User: The target is a transcriptional activator.

Target sequence: MKLSKKDYDLLDKELMQFKDIDKSIATRQMELMSKDGINFITYRTNGLLNHPDMIVEKWSDDLILRNMDIFKETVQKLIEEMDNEQKEIFSLHWLNHQYSWEEVMFYINCSKSSIYRKRKAILKIYAKLKGWH

Starting minibinder sequence: MDEIYKAVMAMDDKQLDKLLQQTRIGIAEKHGISDDEVFEIFDEVENSYDKPLSAAEYVYAFLAYYLNN

Modelled complex:
Amino acid sequence: MKLSKKDYDLLDKELMQFKDIDKSIATRQMELMSKDGINFITYRTNGLLNHPDMIVEKWSDDLILRNMDIFKETVQKLIEEMDNEQKEIFSLHWLNHQYSWEEVMFYINCSKSSIYRKRKAILKIYAKLKGWH
Amino acid sequence: MDEIYKAVMAMDDKQLDKLLQQTRIGIAEKHGISDDEVFEIFDEVENSYDKPLSAAEYVYAFLAYYLNN
């Protein structure tokens, strides 16, 4: 797998969204409910229905929600594949306080050259799990 | 290079970290280039391999680059 600096920066930025993924999913679900709320009872000639089953089906068909679910599942698999040091780096940079890479270097006591390698190692696992080749 | 390879493969993580950092600085000084340019070299050298490199293999690859270029 050949990844460029631009690819690594894109993947790094994507992972920043995981911290709030459950909130993002809930917000999208509420947006979809709001768009349909006015039409829950209808006598329109096309016969639209606002049953709970229709709402769940709408969520299942929504591409944004499906992509969020895939992203969440992919990051959960990433966490399962990481070793203890990688999990610590993940927690420092992408979760909790989202420390800069310079700050992560000081927390784990490694050089700029080593953090560069360790960052790439995590992002390569993530890219593989996304289906990048 | 055989003796250098054996020495690098025997290093612990702290020794590997120090050697990698020294090698990056050495490449930058020898070629008159920035850290970012050295990291691009690191990416290209690593991409030339068909398999993932261990920490020690990674450090050896760049030490070999420094010594041969």

Advisor: All structures and binding outcomes here are predictions, with no experimental measurements behind them.

User: What does Q21→I do in the binder?

Advisor: It is expected to hurt badly. Binder Q21 rests against target S111 and hydrogen-bonds to the backbone and side chain of S113. Isoleucine's hydrocarbon side chain cannot form these bonds, which probably explains why no reliable binding arrangement emerges. The starting sequence remains the working design.

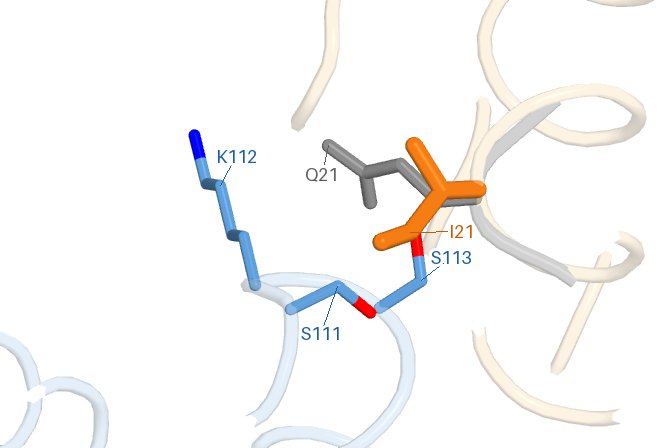
Q21→I is overlaid on the earlier pose near target S111, K112 and S113, with the old side chain gray, the new one orange and target residues blue. Dashes in these pictures mark polar contacts in a single prediction; only those that persist from model to model count as bonds in the text.

User: How about D35→W together with F39→I?

Advisor: Predicted affinity is far lower, so neither is kept. In the binder's third helix, D35 forms a salt bridge with target K112, while F39 lies against K112, S113 and Y116. The variant gives up a negative charge and a broad aromatic surface, and its placement becomes uncertain. Either loss could be responsible.

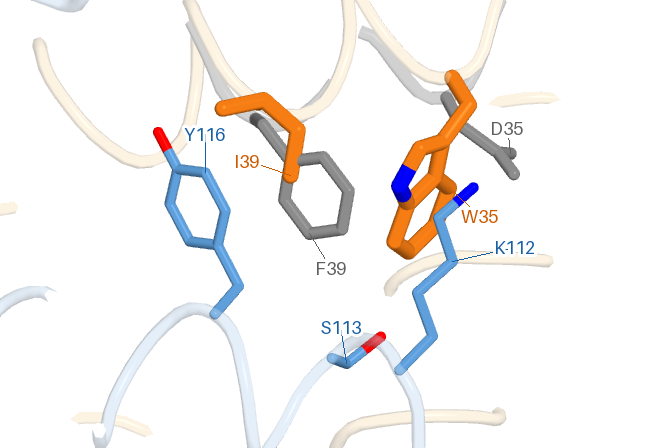
D35→W and F39→I are superimposed on the earlier pose beside target K112, S113 and Y116.

User: And L20→N with Q21→L?

Advisor: This pair is computed to be very unfavorable and is dropped. In the binder's second helix, L20 touches target S113, to which Q21 hydrogen-bonds. Swapping their nonpolar and polar characters plausibly spoils that fit, but there is no dependable model of the complex, and the two effects cannot be separated.

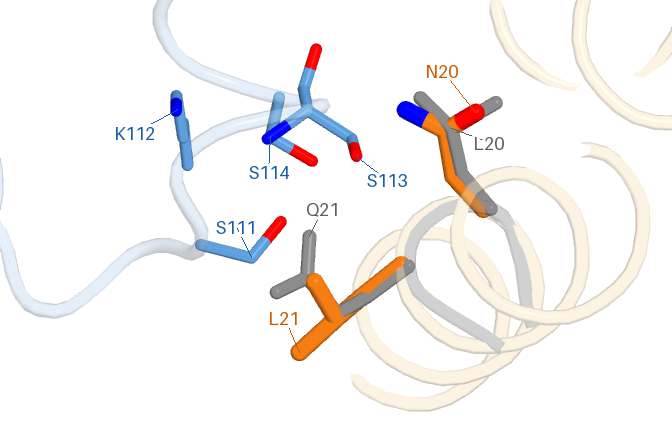
L20→N and Q21→L appear on the earlier pose with target S111 through S114.

User: What happens with Y58→W?

Advisor: The variant is expected to be a weaker binder, so tyrosine stays. Y58, in the binder's fourth helix, leans on target R117 and hydrogen-bonds to K120. Tryptophan is also aromatic, but it is larger and lacks the hydroxyl. Either difference may matter, though its own contacts cannot be assigned reliably.

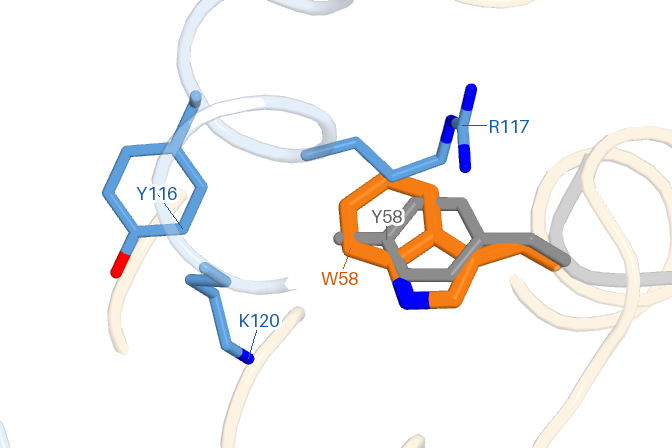
Y58→W is shown with target Y116, R117 and K120.

User: What about E46→A?

Advisor: It is predicted to be very harmful and is discarded. From the binder's third helix, E46 forms salt bridges with target K120 and K124. Alanine has neither the charge nor the reach for these lysines, a likely reason the variant finds no convincing docking position.

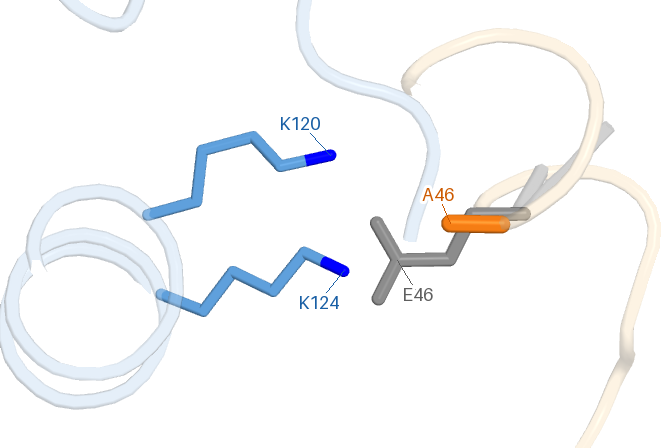
E46→A is laid over the earlier pose next to target K120 and K124.

User: How does E46→D fare alongside A55→Q?

Advisor: The combination is expected to hurt greatly, leaving the working design unchanged. Aspartate retains the charge facing target K120 and K124 but is one carbon shorter. Glutamine adds polar bulk where binder A55 only grazes target R117. With no trustworthy bound structure and neither replacement tested alone, the cause stays open.

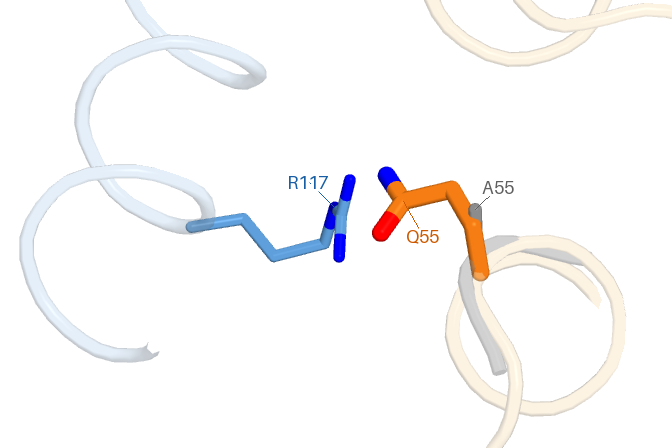
A55→Q is placed on the earlier pose near target R117.

User: What is the effect of F39→G?

Advisor: Predicted affinity is much lower, and phenylalanine is retained. Glycine removes the binder ring that covers target K112, S113 and Y116, and it also tends to destabilize helices. Both effects could contribute to the lack of a well-defined complex.

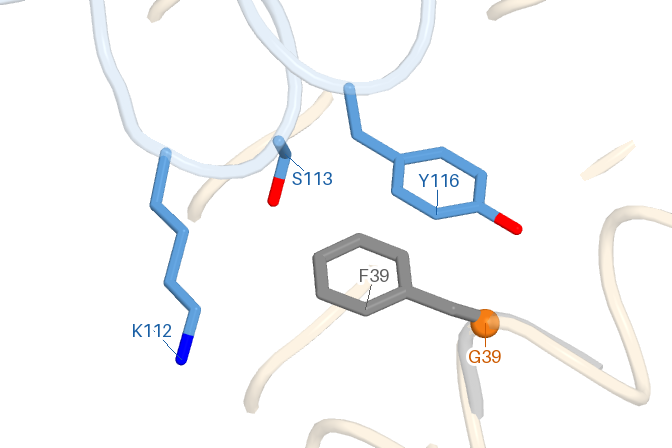
F39→G is overlaid on the earlier pose with target K112, S113 and Y116.

User: Suppose Q21→D is combined with F42→W?

Advisor: This variant is expected to be a stronger binder and becomes the working design. Binder D21 preserves glutamine's hydrogen bonds to target S113 and now nestles against S113 as well as S111. In the binder's third helix, F42 only brushes target K120, whereas W42 settles against S113. Binder D35 also gains close contact with target K112.

A short carboxylate is a good acceptor for backbone NH and serine hydroxyl groups, and the larger ring may fill space beside them. Neither replacement can be credited alone.

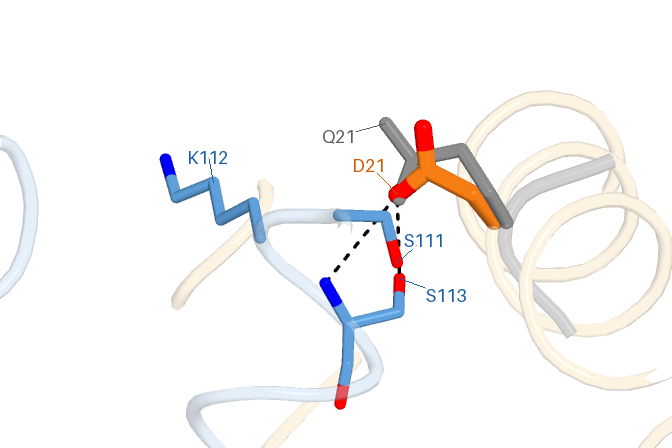
Q21→D is shown beside target S111, K112 and S113.

User: From there, what does D35→Q do?

Advisor: It is computed to be highly unfavorable, so aspartate remains. Binder D35 sits against target K112 and pairs with its positive charge. Glutamine can hydrogen-bond but is neutral, and the variant has no reliable placement. This suggests that the salt bridge matters, although the extra length could also interfere.

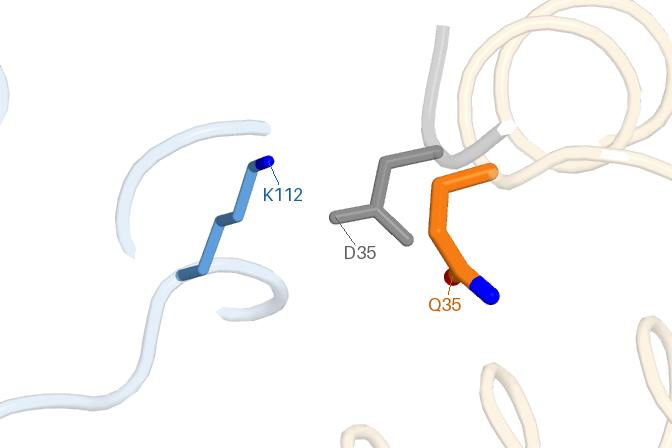
D35→Q appears with target K112.

User: And L20→A?

Advisor: That is expected to hurt and is not carried forward. Binder L20 fits against target S113, which alanine hardly reaches, and binder D17 loses contact with target C110. Elsewhere, binder R24 gains contact with target K112, and binder D36 and E40 with target K5, but these apparently do not make up for the missing leucine.

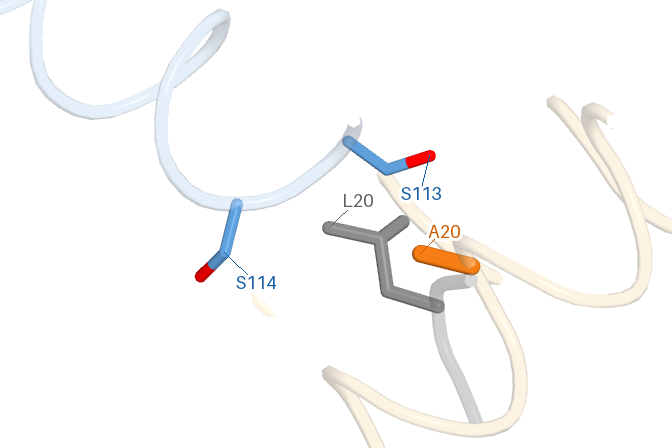
L20→A is drawn near target S113 and S114.

User: What comes of A55→F?

Advisor: It is predicted to be helpful and joins the working design. Where alanine in the binder's fourth helix scarcely meets target R117, phenylalanine lies against it. Aromatic rings suit arginine's long chain and flat, charged end, which may explain the gain. Binder N47 also picks up a backbone hydrogen bond to target K2, while binder D17 loses its contact with target C110.

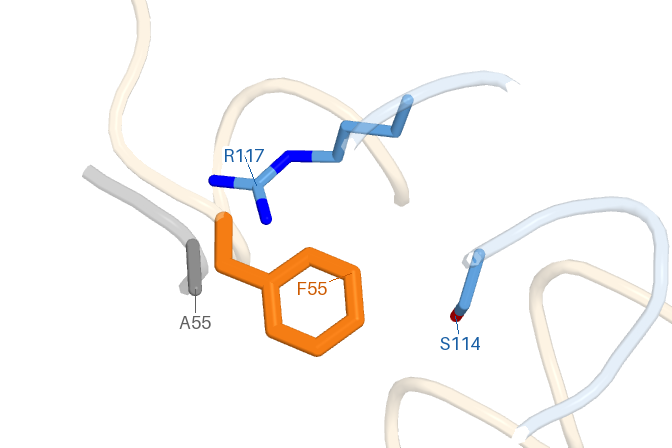
A55→F is shown with target S114 and R117.

User: How does D17→E compare?

Advisor: Predicted affinity is lower, so D17 stays. This aspartate in the binder's second helix touches target S111 and hydrogen-bonds to its backbone and to the S111 and S114 side chains. Glutamate makes only glancing contact with those serines. Since the charge is the same, the extra carbon probably puts the carboxylate out of position.

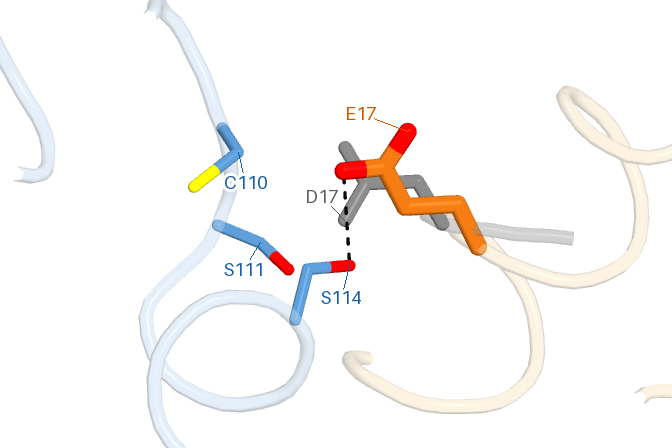
D17→E appears beside target C110, S111 and S114.

User: What about R24→Q plus E46→L?

Advisor: The result is expected to be a much weaker binder and is set aside. Binder R24, in the second helix, hydrogen-bonds to target S113, and glutamine may be too short to do so. Leucine cannot reproduce binder E46's salt bridges to target K120 and K124. No credible complex emerges, and each replacement's share is unknown.

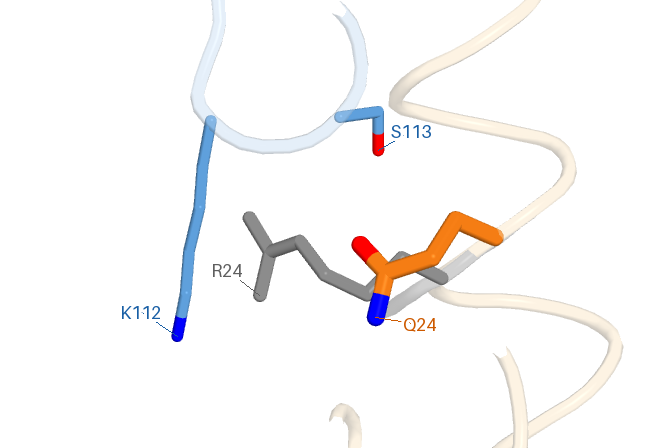
R24→Q is drawn with target K112 and S113.

User: And R24→L by itself?

Advisor: It is predicted to be severely harmful, so arginine is kept. Leucine has no side-chain donor to replace binder R24's hydrogen bond to target S113, and the binding arrangement becomes uncertain. This single replacement suggests that arginine's reach and polar tip matter in their own right.

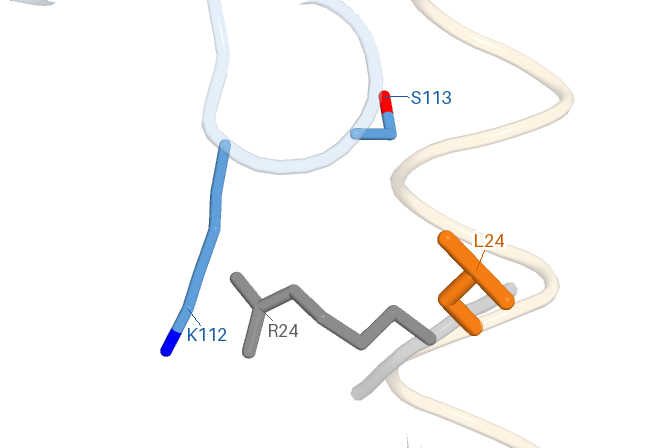
R24→L is shown near target K112 and S113.

User: What happens with D21→Y and N47→M?

Advisor: Together they are computed to be strongly unfavorable, and neither is adopted. Tyrosine may be too bulky for binder D21's place against target S111 and S113. In the binder's third helix, N47 hydrogen-bonds with target K2 and the backbone of L3, and methionine lacks its polar amide. The variant cannot be placed with confidence, and either replacement could be the cause.

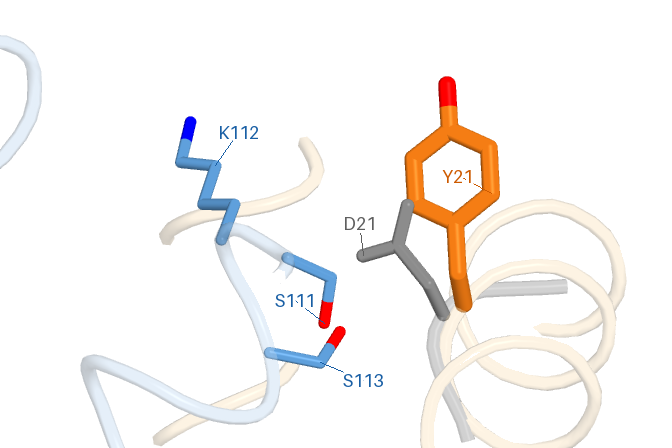
D21→Y is superimposed on the earlier pose with target S111, K112 and S113.

User: How does E40→W turn out?

Advisor: It is expected to hurt, so the working design keeps glutamate. E40, in the binder's third helix, rests against target K5, while tryptophan makes no lasting contact with the target. A flexible acidic side chain probably suits this lysine's surroundings better than a large neutral ring.

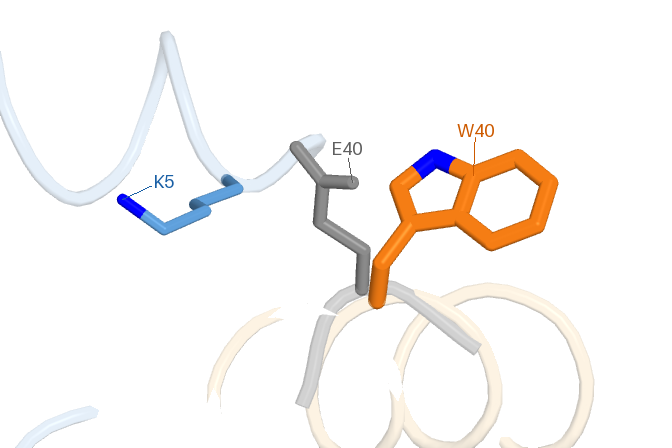
E40→W appears with target K5.

User: What does I27→L do?

Advisor: Predicted affinity is higher, and L27 enters the working design. Neither side chain at this position in the binder's second helix consistently touches the target, although binder Y58 gains close contact with target K120. A shift in the binder's internal packing is possible, but direct contacts do not explain the result.

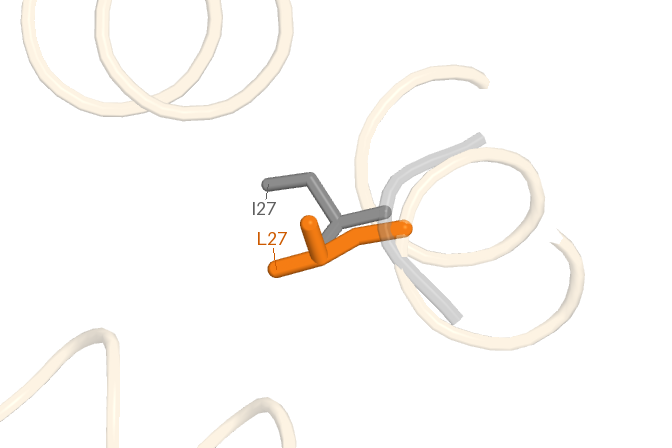
I27→L is shown with no target residue close enough to draw.

User: And K18→S with S34→T?

Advisor: The pair is predicted to be harmless, with about the same expected affinity. Binder position 18 is in the second helix and position 34 is in a loop. Neither engages the target steadily before or after, which fits the neutral outcome. The working design stays as it is.

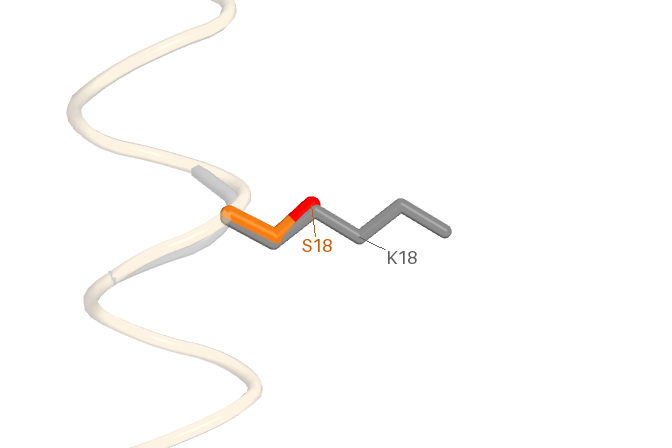
K18→S is drawn with no target residue nearby.

User: Which design is best overall, and what does this target want from a binder?

Advisor: The best carries Q21→D, I27→L, F42→W and A55→F. It is expected to be a far stronger binder than the starting design, and its interface is modelled with confidence.

Final sequence: MDEIYKAVMAMDDKQLDKLLDQTRIGLAEKHGISDDEVFEIWDEVENSYDKPLSFAEYVYAFLAYYLNN

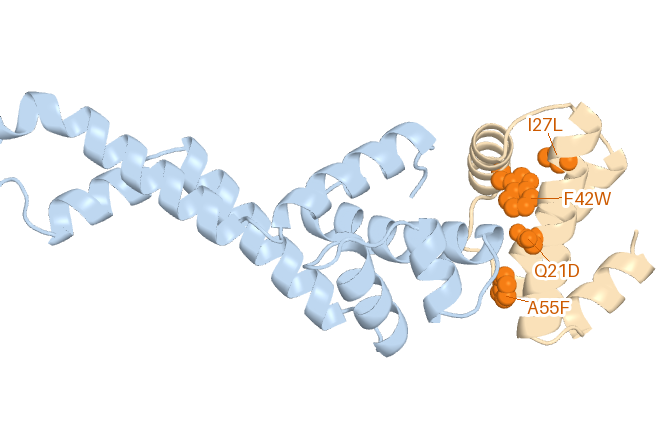
The whole final complex shows the target in pale blue and the binder in pale orange, with side chains that differ from the start as orange spheres.

The predictions favor precise polar contacts around target S111, S113 and S114: short carboxylates at binder positions 17 and 21, and arginine's long hydrogen-bond donor at 24. Binder L20, F39 and W42 add nonpolar bulk around target S113, with F39 extending to K112 and Y116. The benefit of D21 and W42 is seen only as a pair.

They also favor acids opposite the target's lysines, with binder D35 facing K112 and binder E46 facing K120 and K124. Binder E40 lies by target K5. Binder D43 pairs with target K120 and hydrogen-bonds to Y116, though no variant tests it. Binder N47 supplies polar contacts to target K2 and L3, but is never replaced alone. Against target R117, the preference is for aromatic rings at binder positions 55 and 58, with Y58 also hydrogen-bonding to target K120. Away from direct contact, leucine is favored over isoleucine at binder position 27.

In the binder, the predictions argue against neutralizing D35 or E46, putting hydrophobic side chains at 21 or 24, trimming L20 or F39, and placing tryptophan at 40 or 58. Matching charge is not enough, since even lengthening D17 by one carbon is expected to weaken binding.